Biochemist: Which surface does this nanobody cover on its target, a cupredoxin domain-containing protein from Castellaniella?

The target is MPAHAPAHTPAHAQEHAQPERVIEIAMDDAMRFHPDRIPVRPGETVRLRLHNAGRLAHEFVLGKPDEILAHAQEMRAHPGMPAHHEANALTLEPGRSGELVWTFAQPGTLDFACTIPGHYEAGMRGRFLIE

The starting nanobody is QVQLQESGGGLVQAGGSLRLSCAASGTLSNVVLQGWYRQAPGKERELVASITSDGRINYADSVKGRFTISRDNAKNTVYLQMNSLKPEDTAVYYCAVVQPSPYDINWVYFYWGQGTQVTVSS

In silico complex, binder last:
Amino acid sequence: MPAHAPAHTPAHAQEHAQPERVIEIAMDDAMRFHPDRIPVRPGETVRLRLHNAGRLAHEFVLGKPDEILAHAQEMRAHPGMPAHHEANALTLEPGRSGELVWTFAQPGTLDFACTIPGHYEAGMRGRFLIE
Amino acid sequence: QVQLQESGGGLVQAGGSLRLSCAASGTLSNVVLQGWYRQAPGKERELVASITSDGRINYADSVKGRFTISRDNAKNTVYLQMNSLKPEDTAVYYCAVVQPSPYDINWVYFYWGQGTQVTVSS
Repeated sequence: MPAHAPAHTPAHAQEHAQPERVIEIAMDDAMRFHPDRIPVRPGETVRLRLHNAGRLAHEFVLGKPDEILAHAQEMRAHPGMPAHHEANALTLEPGRSGELVWTFAQPGTLDFACTIPGHYEAGMRGRFLIE
Repeated sequence: QVQLQESGGGLVQAGGSLRLSCAASGTLSNVVLQGWYRQAPGKERELVASITSDGRINYADSVKGRFTISRDNAKNTVYLQMNSLKPEDTAVYYCAVVQPSPYDINWVYFYWGQGTQVTVSS
């Protein structure tokens, strides 16, 4: 029996669970995510559809607070770095959309933020509530 | 440069009201957002309310329905009407203006006022 063909080496434990829930998240120049508080269930796999509705670039970085802080420090050390796409992170230019697929394995919370300098300080952060 | 002066803080009993004002001087072109933040002892500074250049308003959940941000562009002044005050609202309140950085079009800088103390007694 053929197994799933291996995809890229994702940084998270991605599964082809069905049906997938789609969660749409907008980012804007009010330095906010909409929604910014999102309930999910442990074991749930979701398709996160991100859209930048602003005139500034915005970032979605998913992680624990210390991981988000480390990402923010890297951003400040390398001004003008180009947009990038990682398993837990996506930078979107104005008007662009992108997707991340994520499985919330453990109960608790998982944070997300924009770490572009000034954006996090302005309140550009949110949280998954994994219950 | 932008200079910000807060006023209207003070001591008030729980359930009372205060109105904070933030007068801005200097150049306010290209403002991304104006807002009110607060910092209680031992806590990080947190957003209370903000208004964007195009008029979109955001509130912290803890103040929704009790606080109202407004702006008078003719006076370059932003207000925070605080009703039904609780002891948990005790903090230094800071006005902020957020403008784009000249170094990177996507980076922003905060200009802060000196802060005004709000104390809500139980």

Structural biologist: Mostly loops, with neighboring stretches of strand and helix. Every structure and outcome here is a computed prediction, with no assay behind it. Both chains are numbered sequentially, and each mutant is built on and compared with the incumbent, the best design so far.

Biochemist: What do V108->Q and F110->K do in the binder's CDR3?

Structural biologist: They are expected to reduce affinity sharply. V108 makes a backbone hydrogen bond with target P117, while F110 rests on target G118, E121 and A122. The mutant has no reliable placement; losing nonpolar packing may be why.

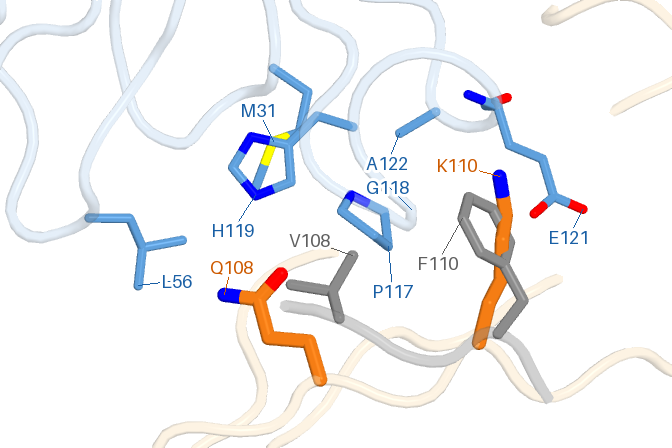
V108->Q and F110->K overlaid on the earlier pose near target P117 and A122, with old side chains gray, new ones orange and target residues blue. Each close-up shows one of several predicted models, with close polar atoms joined by dashes; the text follows the consensus of the predictions, so the two can differ.

Biochemist: And R56->K in CDR2, with F110->R?

Structural biologist: This mutant is less likely to bind, by the model. R56 forms a salt bridge with target D28. Lysine keeps that charge, while arginine replaces an aromatic ring, but the pose is uncertain and neither mutation is isolated.

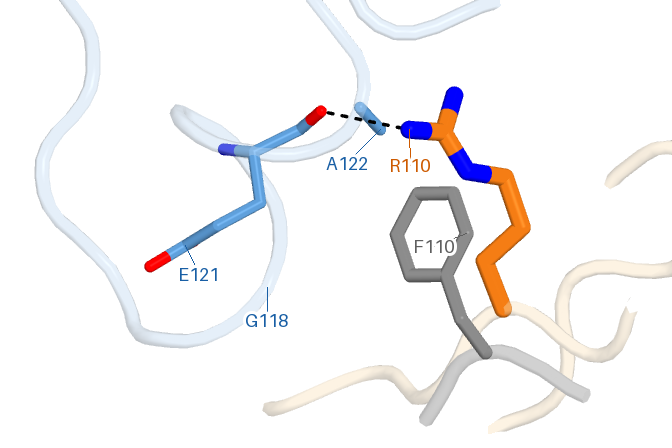
F110->R beside target G118, E121 and A122.

Biochemist: What about V108->T alone?

Structural biologist: It is expected to reduce affinity. Valine lies against target G118, and threonine swaps one methyl for a hydroxyl. Without a dependable pose, the cause stays unclear.

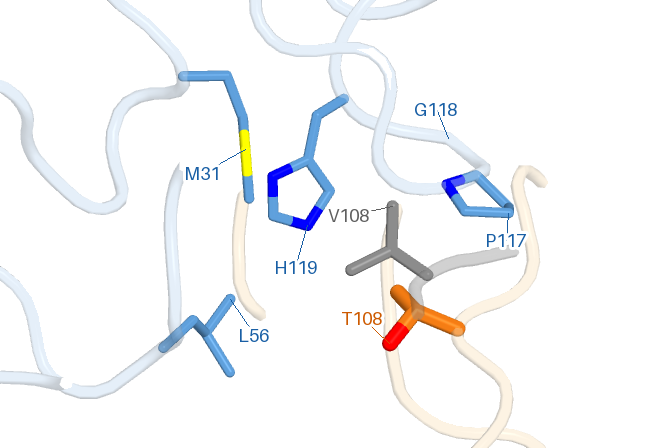
V108->T overlaid on the earlier pose near target P117, G118 and H119.

Biochemist: How do N58->S in CDR2 and F110->W fare?

Structural biologist: By the model, binding becomes less likely. Serine gives up asparagine's contact with target R32. Tryptophan keeps target A122, trades E121 for M31 and hydrogen-bonds to the G118 backbone.

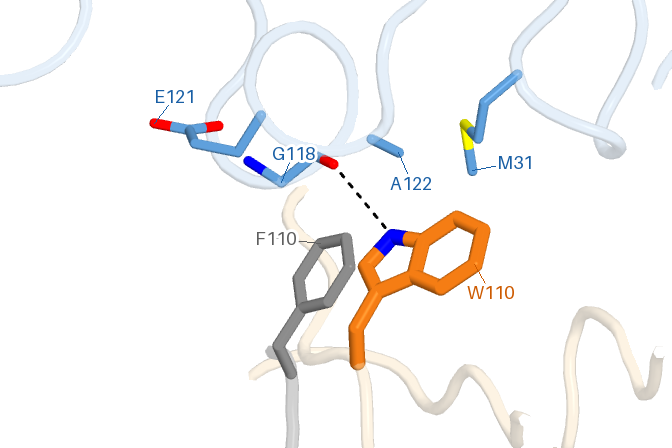
F110->W among target M31, G118, E121 and A122.

Biochemist: What happens with L33->K in CDR1?

Structural biologist: A large reduction in affinity is expected. Leucine only grazes target A30, and the lysine mutant cannot be placed with confidence. Perhaps this spot accommodates charge poorly.

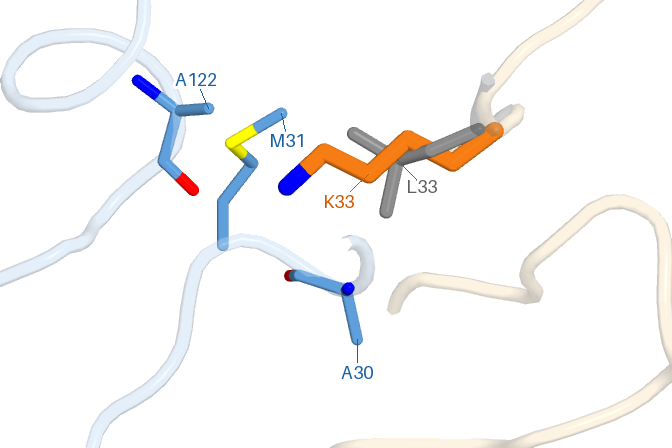
L33->K overlaid on the earlier pose near target A30, M31 and A122.

Biochemist: And N58->S by itself?

Structural biologist: Predicted affinity is about unchanged, so the incumbent stays. Serine hydrogen-bonds to target R32 where asparagine leans against it. That suggests tryptophan, or the combination, causes the earlier pair's loss.

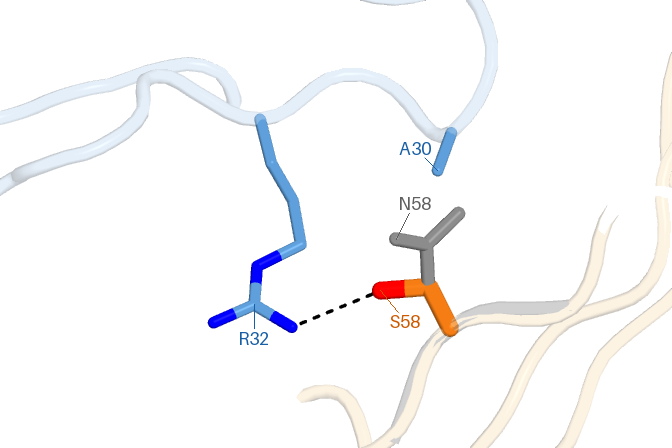
N58->S near target A30 and R32, with the old binder overlaid on the new pose.

Biochemist: What does V98->L do in CDR3?

Structural biologist: It is expected to enhance affinity greatly, and this mutant becomes the incumbent. Valine has no lasting target contact, whereas leucine just reaches target A122. The longer nonpolar chain may fill a gap, though so light a contact hardly explains the gain.

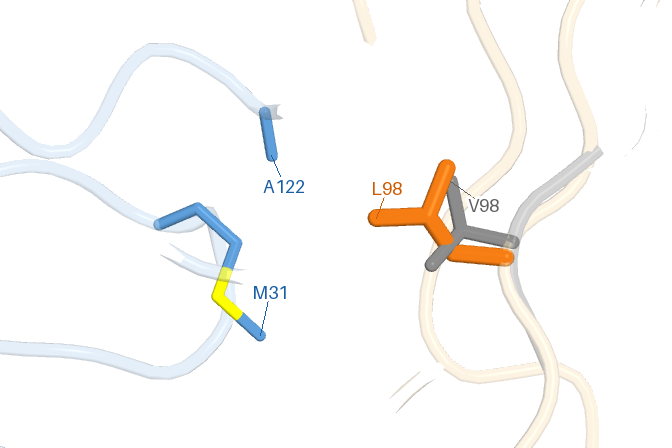
V98->L beside target M31 and A122.

Biochemist: From there, L98->R with F110->L?

Structural biologist: The model makes binding far less likely. L98 and F110 both adjoin target A122, and the mutant has no trustworthy pose. Burying arginine there could be costly, but the two effects are entangled.

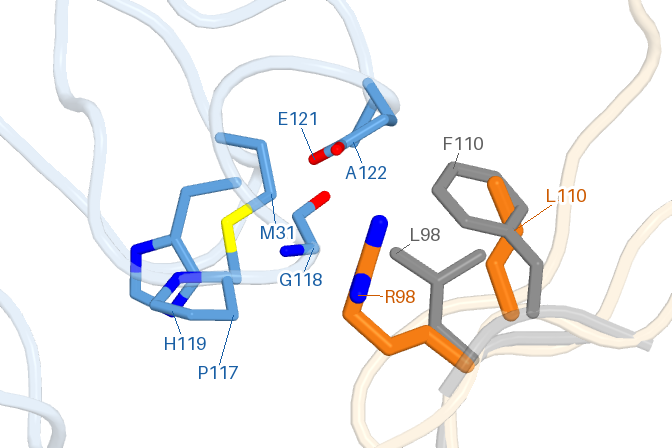
L98->R and F110->L overlaid on the earlier pose near target M31, G118 and A122.

Biochemist: How about L33->R?

Structural biologist: This is expected to reduce affinity steeply. In the incumbent, leucine sits against target A30. Arginine hydrogen-bonds to the backbones of target A30 and A122, but the binder's framework Y37 loses its bond and packing with A122. The new bonds may displace a more valuable one.

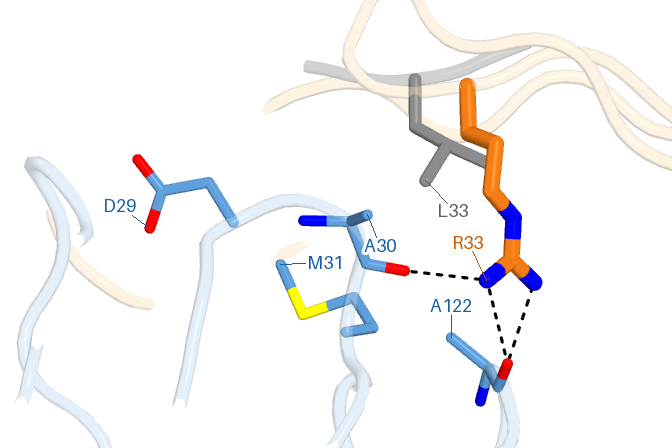
L33->R among target D29, A30, M31 and A122.

Biochemist: And L33->W with D104->G in CDR3?

Structural biologist: That mutant is much less likely to bind, by the model, and its placement is unresolved. Tryptophan might crowd target A30, while glycine removes the side chain that bonds to the target's G80 backbone.

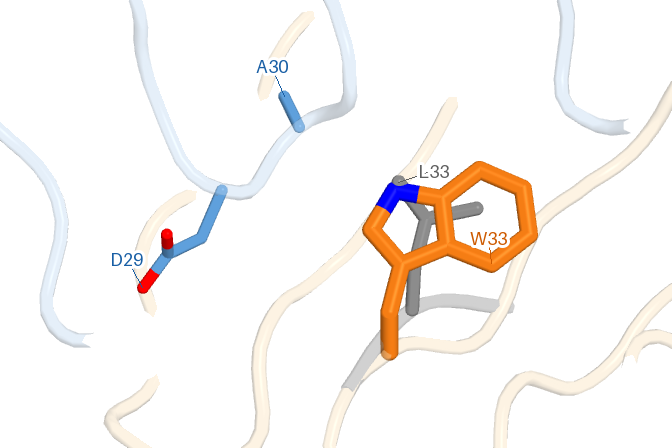
L33->W beside target D29 and A30.

Biochemist: What comes of W107->I and V108->F in CDR3?

Structural biologist: Expected affinity is greatly reduced. W107 lies against target P79 and P117, and V108 against G118 and H119. No convincing pose emerges; isoleucine may cover the prolines poorly, or phenylalanine may be too bulky.

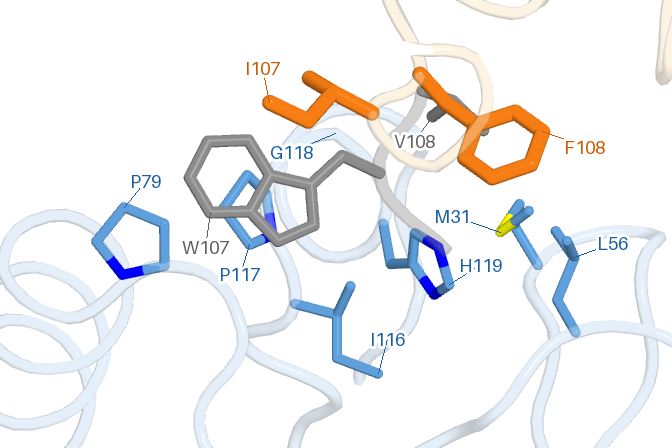
W107->I and V108->F overlaid on the earlier pose near target P79, P117 and H119.

Biochemist: Suppose W107->R, V108->T and F110->L come together?

Structural biologist: They are expected to reduce affinity. Arginine keeps target P79 but loses P117, threonine bonds to the P117 backbone in place of valine's backbone pairing, and leucine retains phenylalanine's partners. Binder D104 and N106 also lose their bonds to target G80 and A57, suggesting a loosened loop.

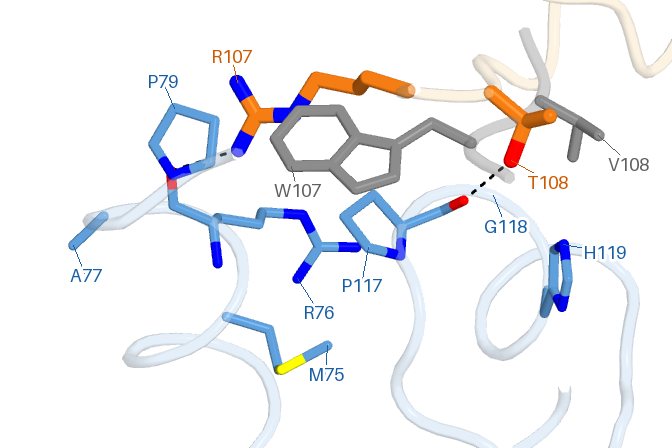
W107->R and V108->T near target P79, P117 and H119.

Biochemist: What about L33->F, V108->H and, in CDR2, Y59->G?

Structural biologist: Binding is far less likely, by the model, with no settled pose. Y59 only brushes target R32. Larger rings might crowd target A30 and the P117 loop, but no single mutation can be blamed.

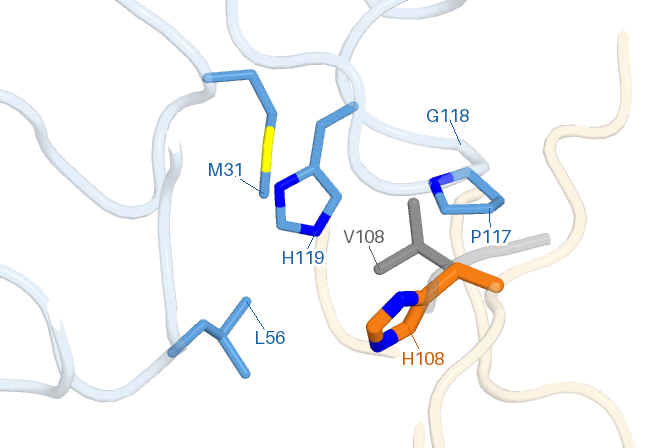
V108->H near target L56, P117, G118 and H119.

Biochemist: And N106->Y in CDR3, with F110->L?

Structural biologist: Expected affinity holds about level, and the incumbent remains. Tyrosine loses asparagine's hydrogen bond to the target's A57 backbone but gains one to E93, possibly an even trade. Leucine still covers target E121 and A122.

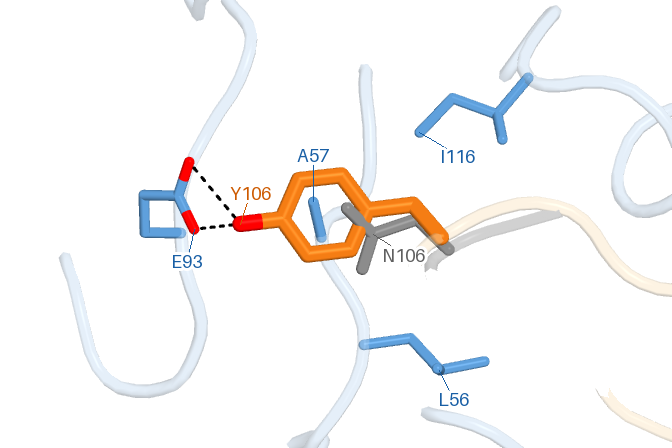
N106->Y among target L56, A57, E93 and I116.

Biochemist: What if F110->L comes with I105->P in CDR3?

Structural biologist: The pair is expected to enhance affinity, giving a new incumbent. Proline, like isoleucine, skims target L56, while leucine covers target G118 and A122 instead of E121 and A122. Binder L47, S53 and L98 gain contacts with target R32, R55 and M31, respectively. Proline may stiffen the loop, though its share is not isolated.

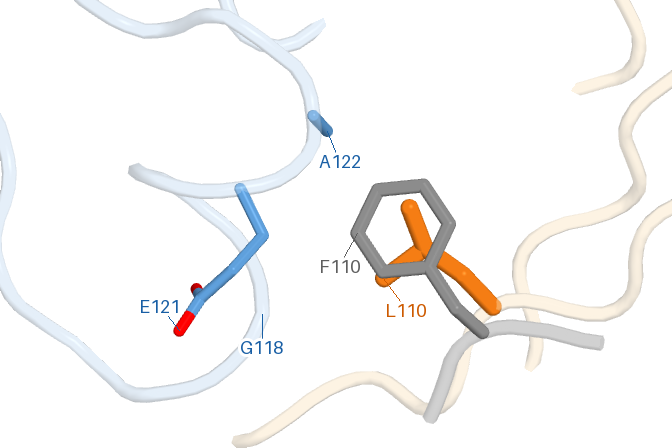
F110->L beside target G118, E121 and A122.

Biochemist: Then N106->S with the reversal L110->F?

Structural biologist: The model finds this mutant less likely to bind. Serine still touches target A57 but lacks the bond to its backbone. Phenylalanine regains target E121, while the contacts with target R55 and M31 disappear. Either mutation could be responsible.

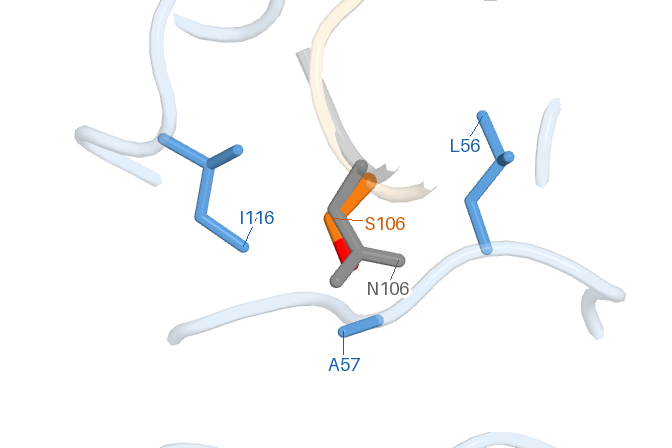
N106->S near target L56, A57 and I116.

Biochemist: How does V108->T do on this incumbent?

Structural biologist: Again it is expected to reduce affinity. Threonine keeps the backbone pairing with target P117 and adds another bond there, but leaves G118, and binder L47 and S53 lose their contacts. The extra bond apparently does not compensate.

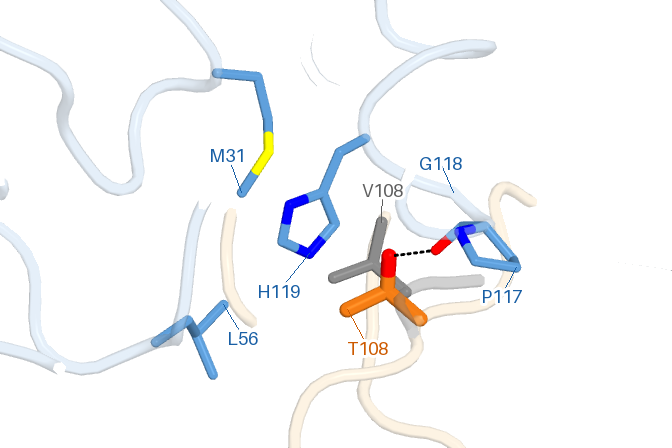
V108->T among target L56, P117, G118 and H119.

Biochemist: And P100->G, N106->Y and V108->T together in CDR3?

Structural biologist: This mutant is more likely to bind, by the model, and becomes the incumbent. The pose shifts. Tyrosine spreads from target A57 to P82, T91 and E93, hydrogen-bonding to E93 and the P82 and A83 backbones. Threonine bonds to target H119 and the P117 backbone, and binder P105 pairs its backbone with target A57, although W107 leaves target P79. Neither residue at binder position 100 makes steady contact; glycine may let the loop resettle, but that is inference.

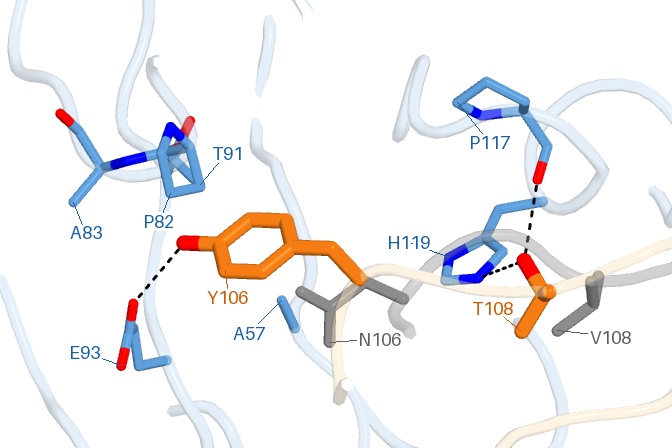
N106->Y and V108->T near target A57, P82, E93, P117 and H119.

Biochemist: Which design comes out best overall?

Structural biologist: That one, carrying V98->L, P100->G, I105->P, N106->Y, V108->T and F110->L. By the model, it is far more likely to bind than the start.

Its sequence is QVQLQESGGGLVQAGGSLRLSCAASGTLSNVVLQGWYRQAPGKERELVASITSDGRINYADSVKGRFTISRDNAKNTVYLQMNSLKPEDTAVYYCAVLQGSPYDPYWTYLYWGQGTQVTVSS

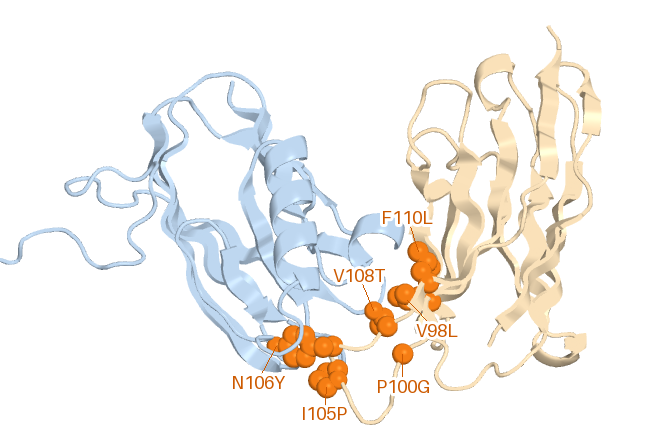
The final complex, with the target pale blue, the binder pale orange and side chains that differ from the start as orange spheres.

Biochemist: So what does this target want from a binder?

Structural biologist: The predictions favor nonpolar packing over target M31, G118 and A122. Leucine at binder position 98 gives the clearest single gain, and leucine or phenylalanine suits 110. Around these, binder Y37 bonds to target A122, T52 covers target A30, and R56 and E44 form salt bridges with target D28 and R125. Asparagine or serine at 58 serves target R32.

Along the target's loops, they favor binder P105, Y106 and T108, accompanied by G100, supplying packing and hydrogen bonds to exposed backbone. Context matters, since threonine at 108 alone reduces predicted affinity.

They also favor keeping binder L33 and W107. Every mutant with a charged or aromatic residue at 33, a larger side chain at 108, or a positive charge at 98 or 110 fares worse, though most of that evidence comes from combined mutations.